# Shaping a minibinder against a UPF0033 domain

A lone tryptophan marks this site on a UPF0033 domain-containing protein from Actinomycetota. It lies in a helix, with aliphatic, acidic and basic side chains around it. Every structure and outcome described here came from computation, and none was confirmed by experiment.

Target sequence: MVPPDAALIELDERGSLCPAPVIALGRAMAARPDGGLHIELLADDPAAQYDVPAWCRMKSATLVSQTELPDGSGFRFEIRV

Starting binder, 78 residues: SPKIKIKLSRKQLLRLYESMMEMEDELIEDDIEDIVGIVREEARESPGEVVIELTDDPEENFKEIAKVAKKVKEEEEQ

A model of the two together, with the target as the first chain:
Amino acid sequence: MVPPDAALIELDERGSLCPAPVIALGRAMAARPDGGLHIELLADDPAAQYDVPAWCRMKSATLVSQTELPDGSGFRFEIRV
Amino acid sequence: SPKIKIKLSRKQLLRLYESMMEMEDELIEDDIEDIVGIVREEARESPGEVVIELTDDPEENFKEIAKVAKKVKEEEEQ
Repeated sequence: MVPPDAALIELDERGSLCPAPVIALGRAMAARPDGGLHIELLADDPAAQYDVPAWCRMKSATLVSQTELPDGSGFRFEIRV
Repeated sequence: SPKIKIKLSRKQLLRLYESMMEMEDELIEDDIEDIVGIVREEARESPGEVVIELTDDPEENFKEIAKVAKKVKEEEEQ
């Protein structure tokens, strides 16, 4: 049995304007455990659709997925660092 | 350090400045570097007409952004 490789953290930044969701990502990455970190970020500022991918490119983080939430309340970003 | 010219839209610049001012007491140098980095990445893909000059010094970059943003805000209030 293989243990999980990375910790999972959930960040809910709905209601916050960019760049606040990206600052939350940066702070989570700075606290990253040795095994890596899997982040689920929720955001509803339309600018997050541009800022989050840009952050991922800048940090060489993997943007695994970007989807709209099923209830229409925003976006879900799945990121591995 | 060499300066790098970045061309932003007015909207991008004002959004950046207002976000930085709103979070001023909570920001650390790493946060400022991340904000500037995102703006560079976005401006690379969608250049605007407003020019700012950035260096490796986060505090100088914040002052440059604030200086140019104040001019843009004054122009938009007319």

The binder began with two helices against the site. From helix 1, its R15 paired with target D51, while S19 and M23 lay along target C18, P19, A20 and I23. From helix 2, its I35 rested on target P19, and I38 on V22, D51, A54 and the tryptophan, W55. Binder acids formed salt bridges with target R27, R57 and K59. Each step was made on the current lead and judged against it.

## Step 1: D31->N + I35->V

The predicted outcome of D31->N + I35->V for target engagement was a large loss. In helix 2, binder D31 had touched target I23 and paired with R27, while binder I35 had covered target P19. Asparagine removed a charge and valine a methyl group, but the variant could not be placed reliably, and neither replacement could be singled out. The starting design stayed.

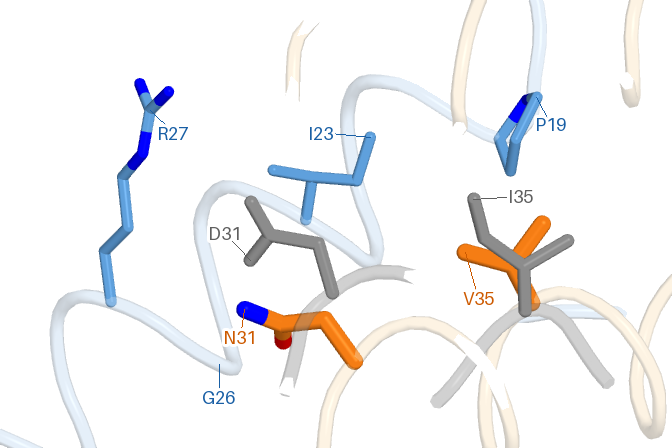
Binder D31->N and I35->V are shown with target P19, I23, G26 and R27, with old side chains gray, new ones orange and target residues blue. These views use one predicted model apiece and draw its polar contacts as dashes; the text follows the consensus of the predictions, so the two can differ.

## Step 2: Q12->R + D34->I

Per the run, Q12->R + D34->I appeared to boost predicted binding. Binder Q12, in helix 1, had lacked a steady partner; arginine formed a salt bridge with target D51, which binder R15 relinquished. In helix 2, isoleucine exchanged the aspartate's contacts with target M58 and K59 for packing against V22. Both matches made chemical sense, though their shares of the gain were unresolved. Both entered the current lead.

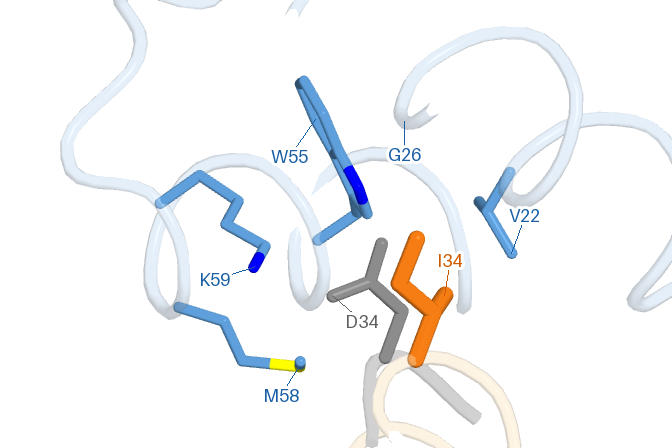
Binder D34->I is shown with target V22, W55, M58 and K59.

## Step 3: R15->L + D31->E

If the binder underwent R15->L + D31->E, its complex was predicted to form less readily. Binder R15 had by now paired with target D45, and leucine found no steady partner. E31 kept the aspartate's contacts with target I23 and R27, but binder I34 left target V22. Either the lost salt bridge or the longer acid could have mattered. Neither replacement was kept.

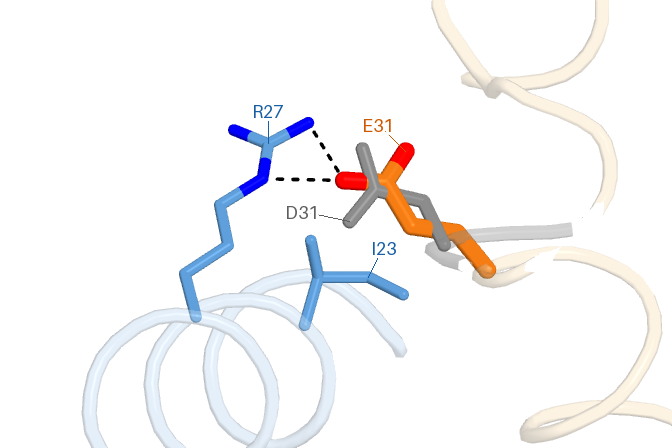
Binder D31->E is shown with target I23 and R27.

## Step 4: L16->I

For target engagement, the computed outcome of L16->I was an improvement. Binder L16, in helix 1, had rested on target P19, whereas isoleucine only grazed C18 and P19. Lighter contact did not explain the gain, though the different branching may have seated the helix better. I16 was carried forward.

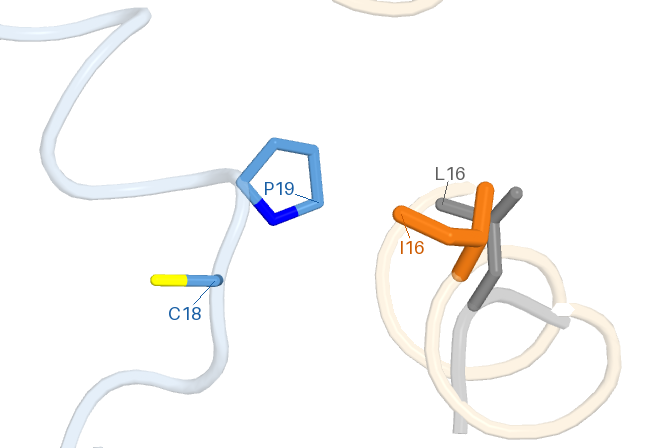
Binder L16->I is shown with target C18 and P19.

## Step 5: I35->Y

In the modelling, I35->Y appeared to compromise binding severely. Binder I35 had fitted against target P19 and I23; with tyrosine, no dependable arrangement of the complex emerged. Alongside the earlier valine variant, this suggested a hydrophobic spot particular about shape. I35 stayed.

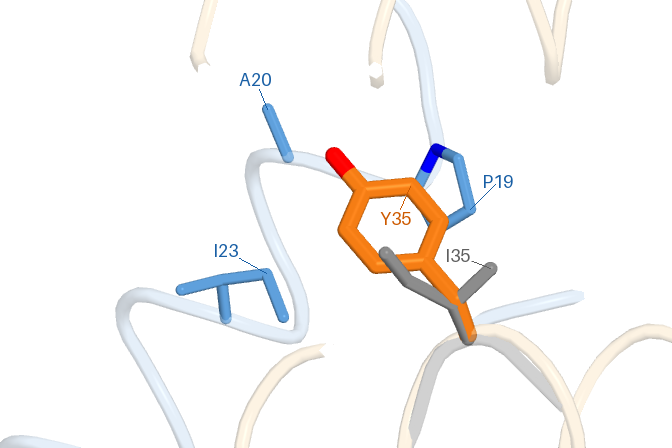
Binder I35->Y is shown with target P19, A20 and I23.

## Step 6: I34->L + G37->I

With I34->L + G37->I, the complex was expected to form less readily. In helix 2, L34 reached beyond target V22 to I23 and W55, and I37 packed against target M58, which glycine had only skimmed. However, binder I38 lost target A54 and W55, so the added bulk may have displaced existing packing. Both replacements were dropped.

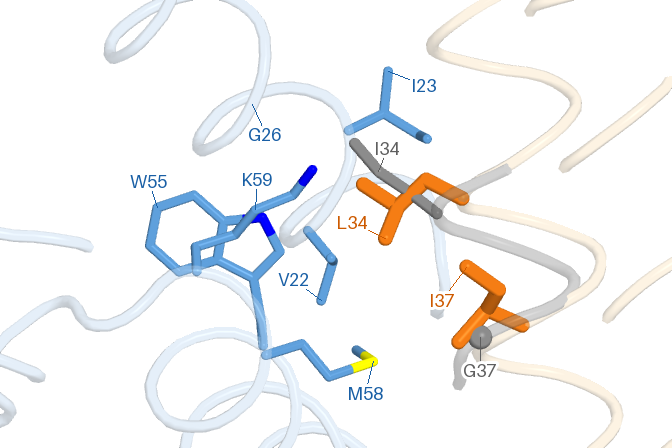
Binder I34->L and G37->I are shown with target V22, I23, W55 and M58.

## Step 7: E45->H

The predicted result of E45->H for engagement was a loss. At this position in binder helix 2, glutamate and histidine alike only brushed target R57, so the contacts left the decline unexplained. The current lead kept E45.

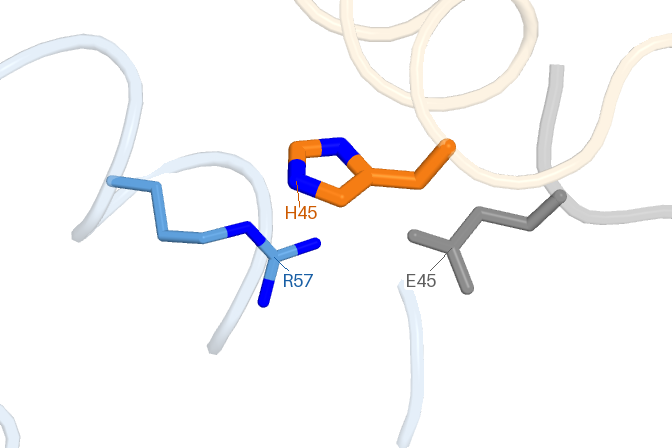
Binder E45->H is shown with target R57.

## Step 8: M23->L

According to the calculation, M23->L appeared to weaken binding. From helix 1, binder M23 had spanned target A20 and I23, but leucine reached only A20. Methionine's longer, flexible chain probably suited that span better, and it was retained.

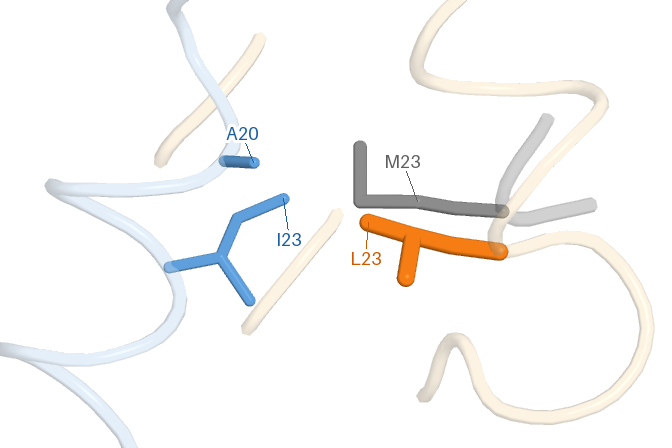
Binder M23->L is shown with target A20 and I23.

## Step 9: E26->L

Once the binder carried E26->L, the complex was predicted to form less readily. This helix 1 position made a backbone hydrogen bond to target R27 with either side chain. The contacts therefore gave no explanation, although an acid may be preferable near that arginine. E26 stayed.

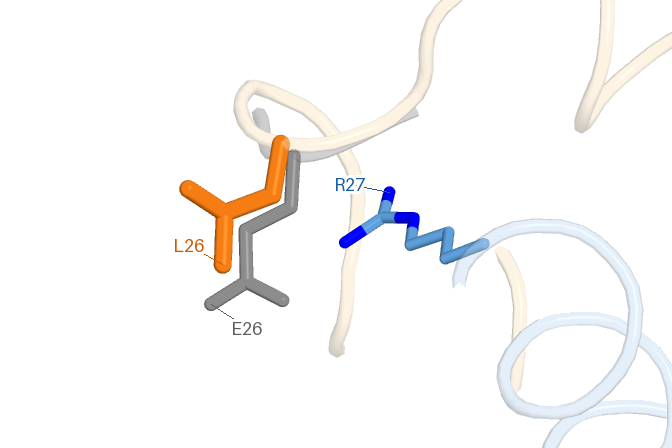
Binder E26->L is shown with target R27.

## Step 10: I6->V

The modelled outcome of I6->V for engagement was an improvement. Neither side chain, in the binder's first strand, steadily touched the target. Elsewhere, binder I35 lost target P19, and binder I38 lost A54 and M58, which hardly explained a gain. Any benefit was presumably indirect, through the binder's fold. V6 joined the current lead.

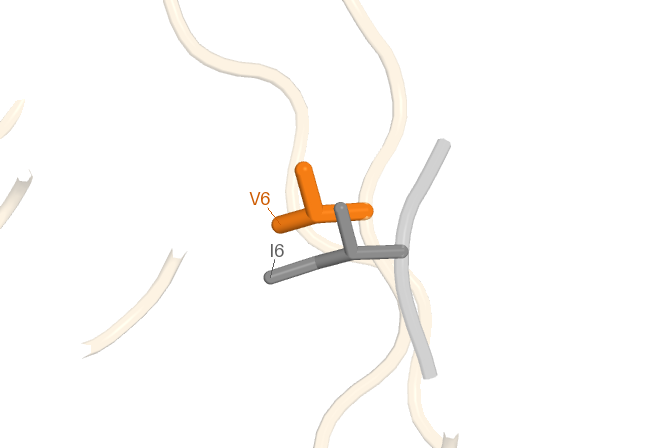
Binder I6->V is shown, with no target residue near enough to draw.

## Step 11: E22->G + I35->T

Per the prediction, E22->G + I35->T appeared to damage binding badly. Binder E22 had been in faint contact with target L17, and binder I35 had rested on target I23; afterwards, the binder could not be positioned with confidence. Glycine could have loosened helix 1, while threonine put a smaller, polar group at an apparently demanding hydrophobic position. The effects were inseparable, and both replacements were discarded.

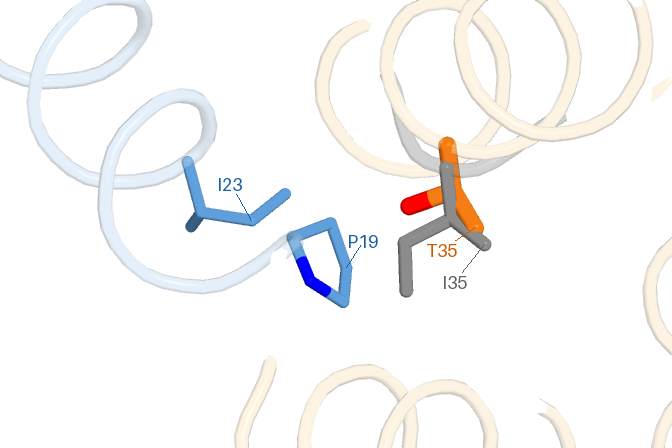
Binder I35->T is shown with target P19 and I23.

## Step 12: L27->Y

If the binder took L27->Y, its complex was expected to form far less readily. In the loop after helix 1, binder L27 had lightly touched target I23 and R27; tyrosine grazed only R27. Binder E18 also lost target L17, and E41 lost M58, while S19 gained P19 and I34 gained W55. Such scattered changes suggested that the ring had shifted both helices. L27 stayed.

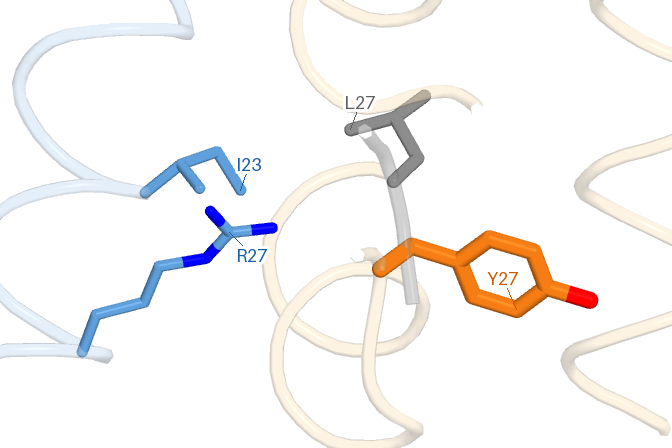
Binder L27->Y is shown with target I23 and R27.

## Step 13: R12->E

The computed outcome of R12->E for engagement was a large loss. Binder R12 had paired with target D51, whereas glutamate, sharing that aspartate's charge, had no steady partner. Binder R15 moved from target D45 back to D51 and A47, without rescuing the design. This supported a positive charge at binder position 12, though the harm could reflect repulsion as well as the lost bridge. R12 was kept.

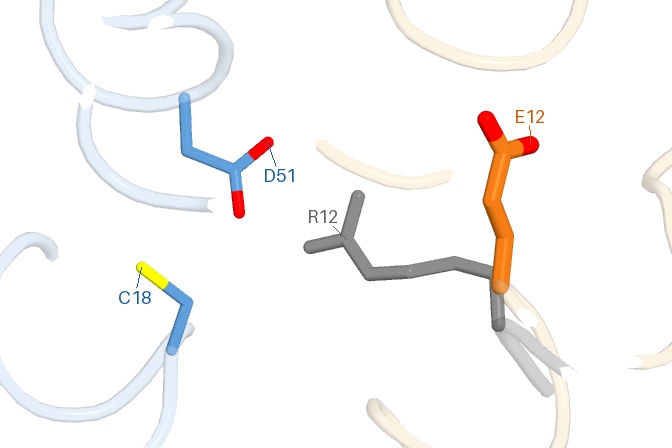
Binder R12->E is shown with target C18 and D51.

## Step 14: F62->Y

In the run, F62->Y appeared neutral for predicted binding. Neither ring, in binder helix 3, made steady contact with the target, so the added hydroxyl presumably had little to affect. The current lead was unchanged.

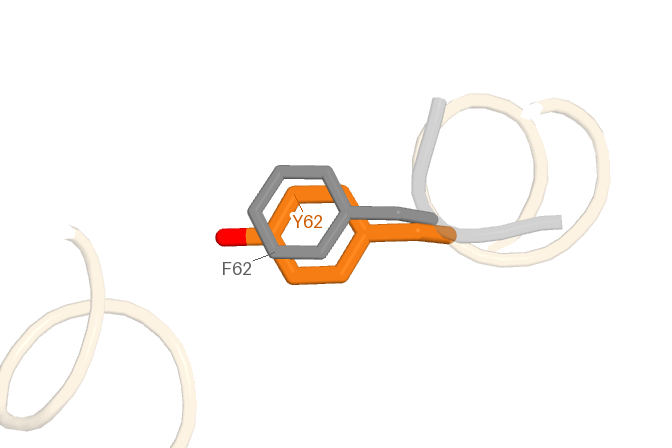
Binder F62->Y is shown, with no target residue within drawing range.

## Step 15: E45->I

With E45->I, the complex was predicted to form about as readily. Binder E45 now had a salt bridge with target R57, which isoleucine merely skimmed. Binder I35 regained target P19, while binder R44 approached the like-charged R57. The bridge thus seemed dispensable, and lost charge alone was unlikely to explain the histidine result. E45 remained.

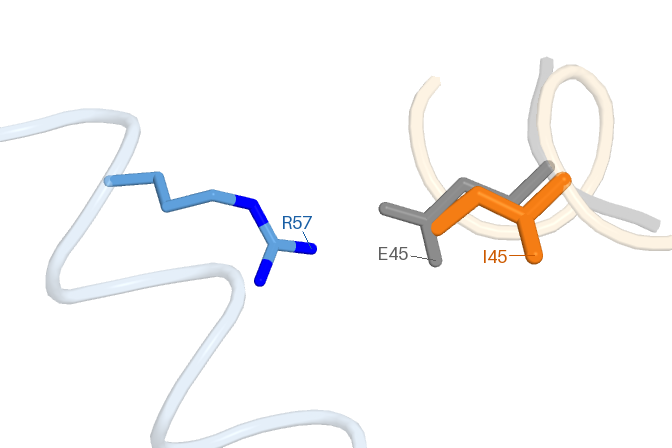
Binder E45->I is shown with target R57.

## Step 16: E18->L + S19->V

The predicted outcome of E18->L + S19->V for engagement was an improvement. In helix 1, binder S19 had touched target L17 and hydrogen-bonded to its backbone; valine gave up that bond but packed against L17, P19 and A20. L18 touched target L17 more lightly than glutamate had, and binder M23 lost target A20. Covering this nonpolar patch plausibly helped, although neither replacement was tested alone. Both were kept.

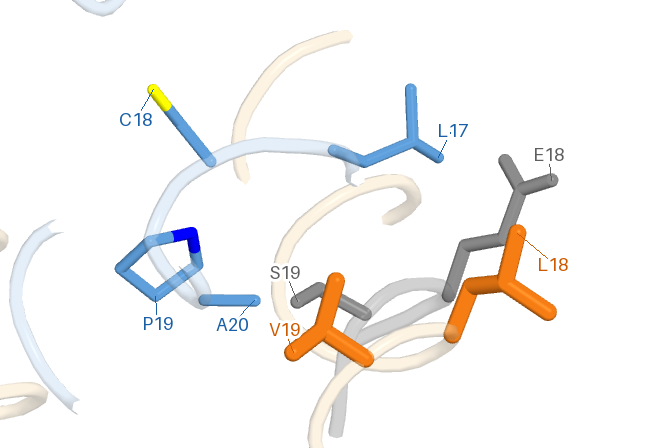
Binder E18->L and S19->V are shown with target L17, C18, P19 and A20.

## The resulting design

The best design carried I6->V + Q12->R + L16->I + E18->L + S19->V + D34->I. Its predicted binding was far better than the starting design's, with a confidently modelled interface.

Final sequence: SPKIKVKLSRKRLLRIYLVMMEMEDELIEDDIEIIVGIVREEARESPGEVVIELTDDPEENFKEIAKVAKKVKEEEEQ

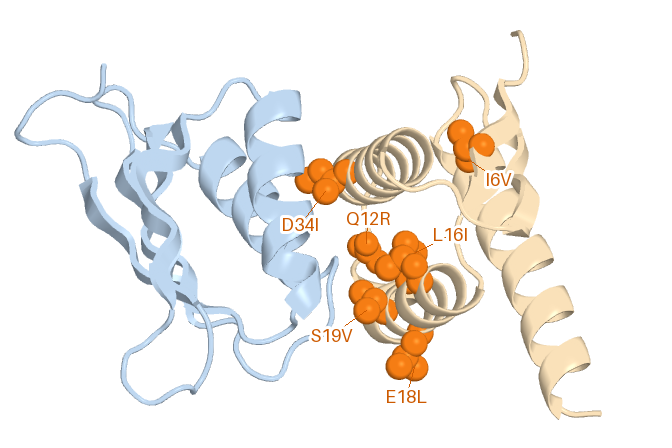
The whole final complex is shown with the target pale blue, the binder pale orange and the side chains that differ from the start as orange spheres.

## What this target wants

The predictions favored an aliphatic center. Binder V19 covered target L17, P19 and A20; M23 and I35 met target I23; I34 lay against target V22, I23 and W55; and I38 met target V22 and D51. Binder I16, L18 and V6 accompanied gains despite little or no contact.

Around that center, the models favored complementary charge, most clearly binder R12 opposite target D51. Binder D31 and E26 faced target R27, and binder E41 and E45 paired with target R57, though E45 could give way to isoleucine. Like-charge approaches remained, binder E42 to target D51 and R44 to R57, and relieving them went untested.

In the binder, the predictions argued most strongly against an acid at 12, tyrosine at 27 and disturbing I35, whose every variant lost a reliable placement. They also disfavored leucine at 23 or 26, histidine at 45, and the pairs L15 with E31 and L34 with I37. Added hydrophobic contact alone did not ensure better predicted binding.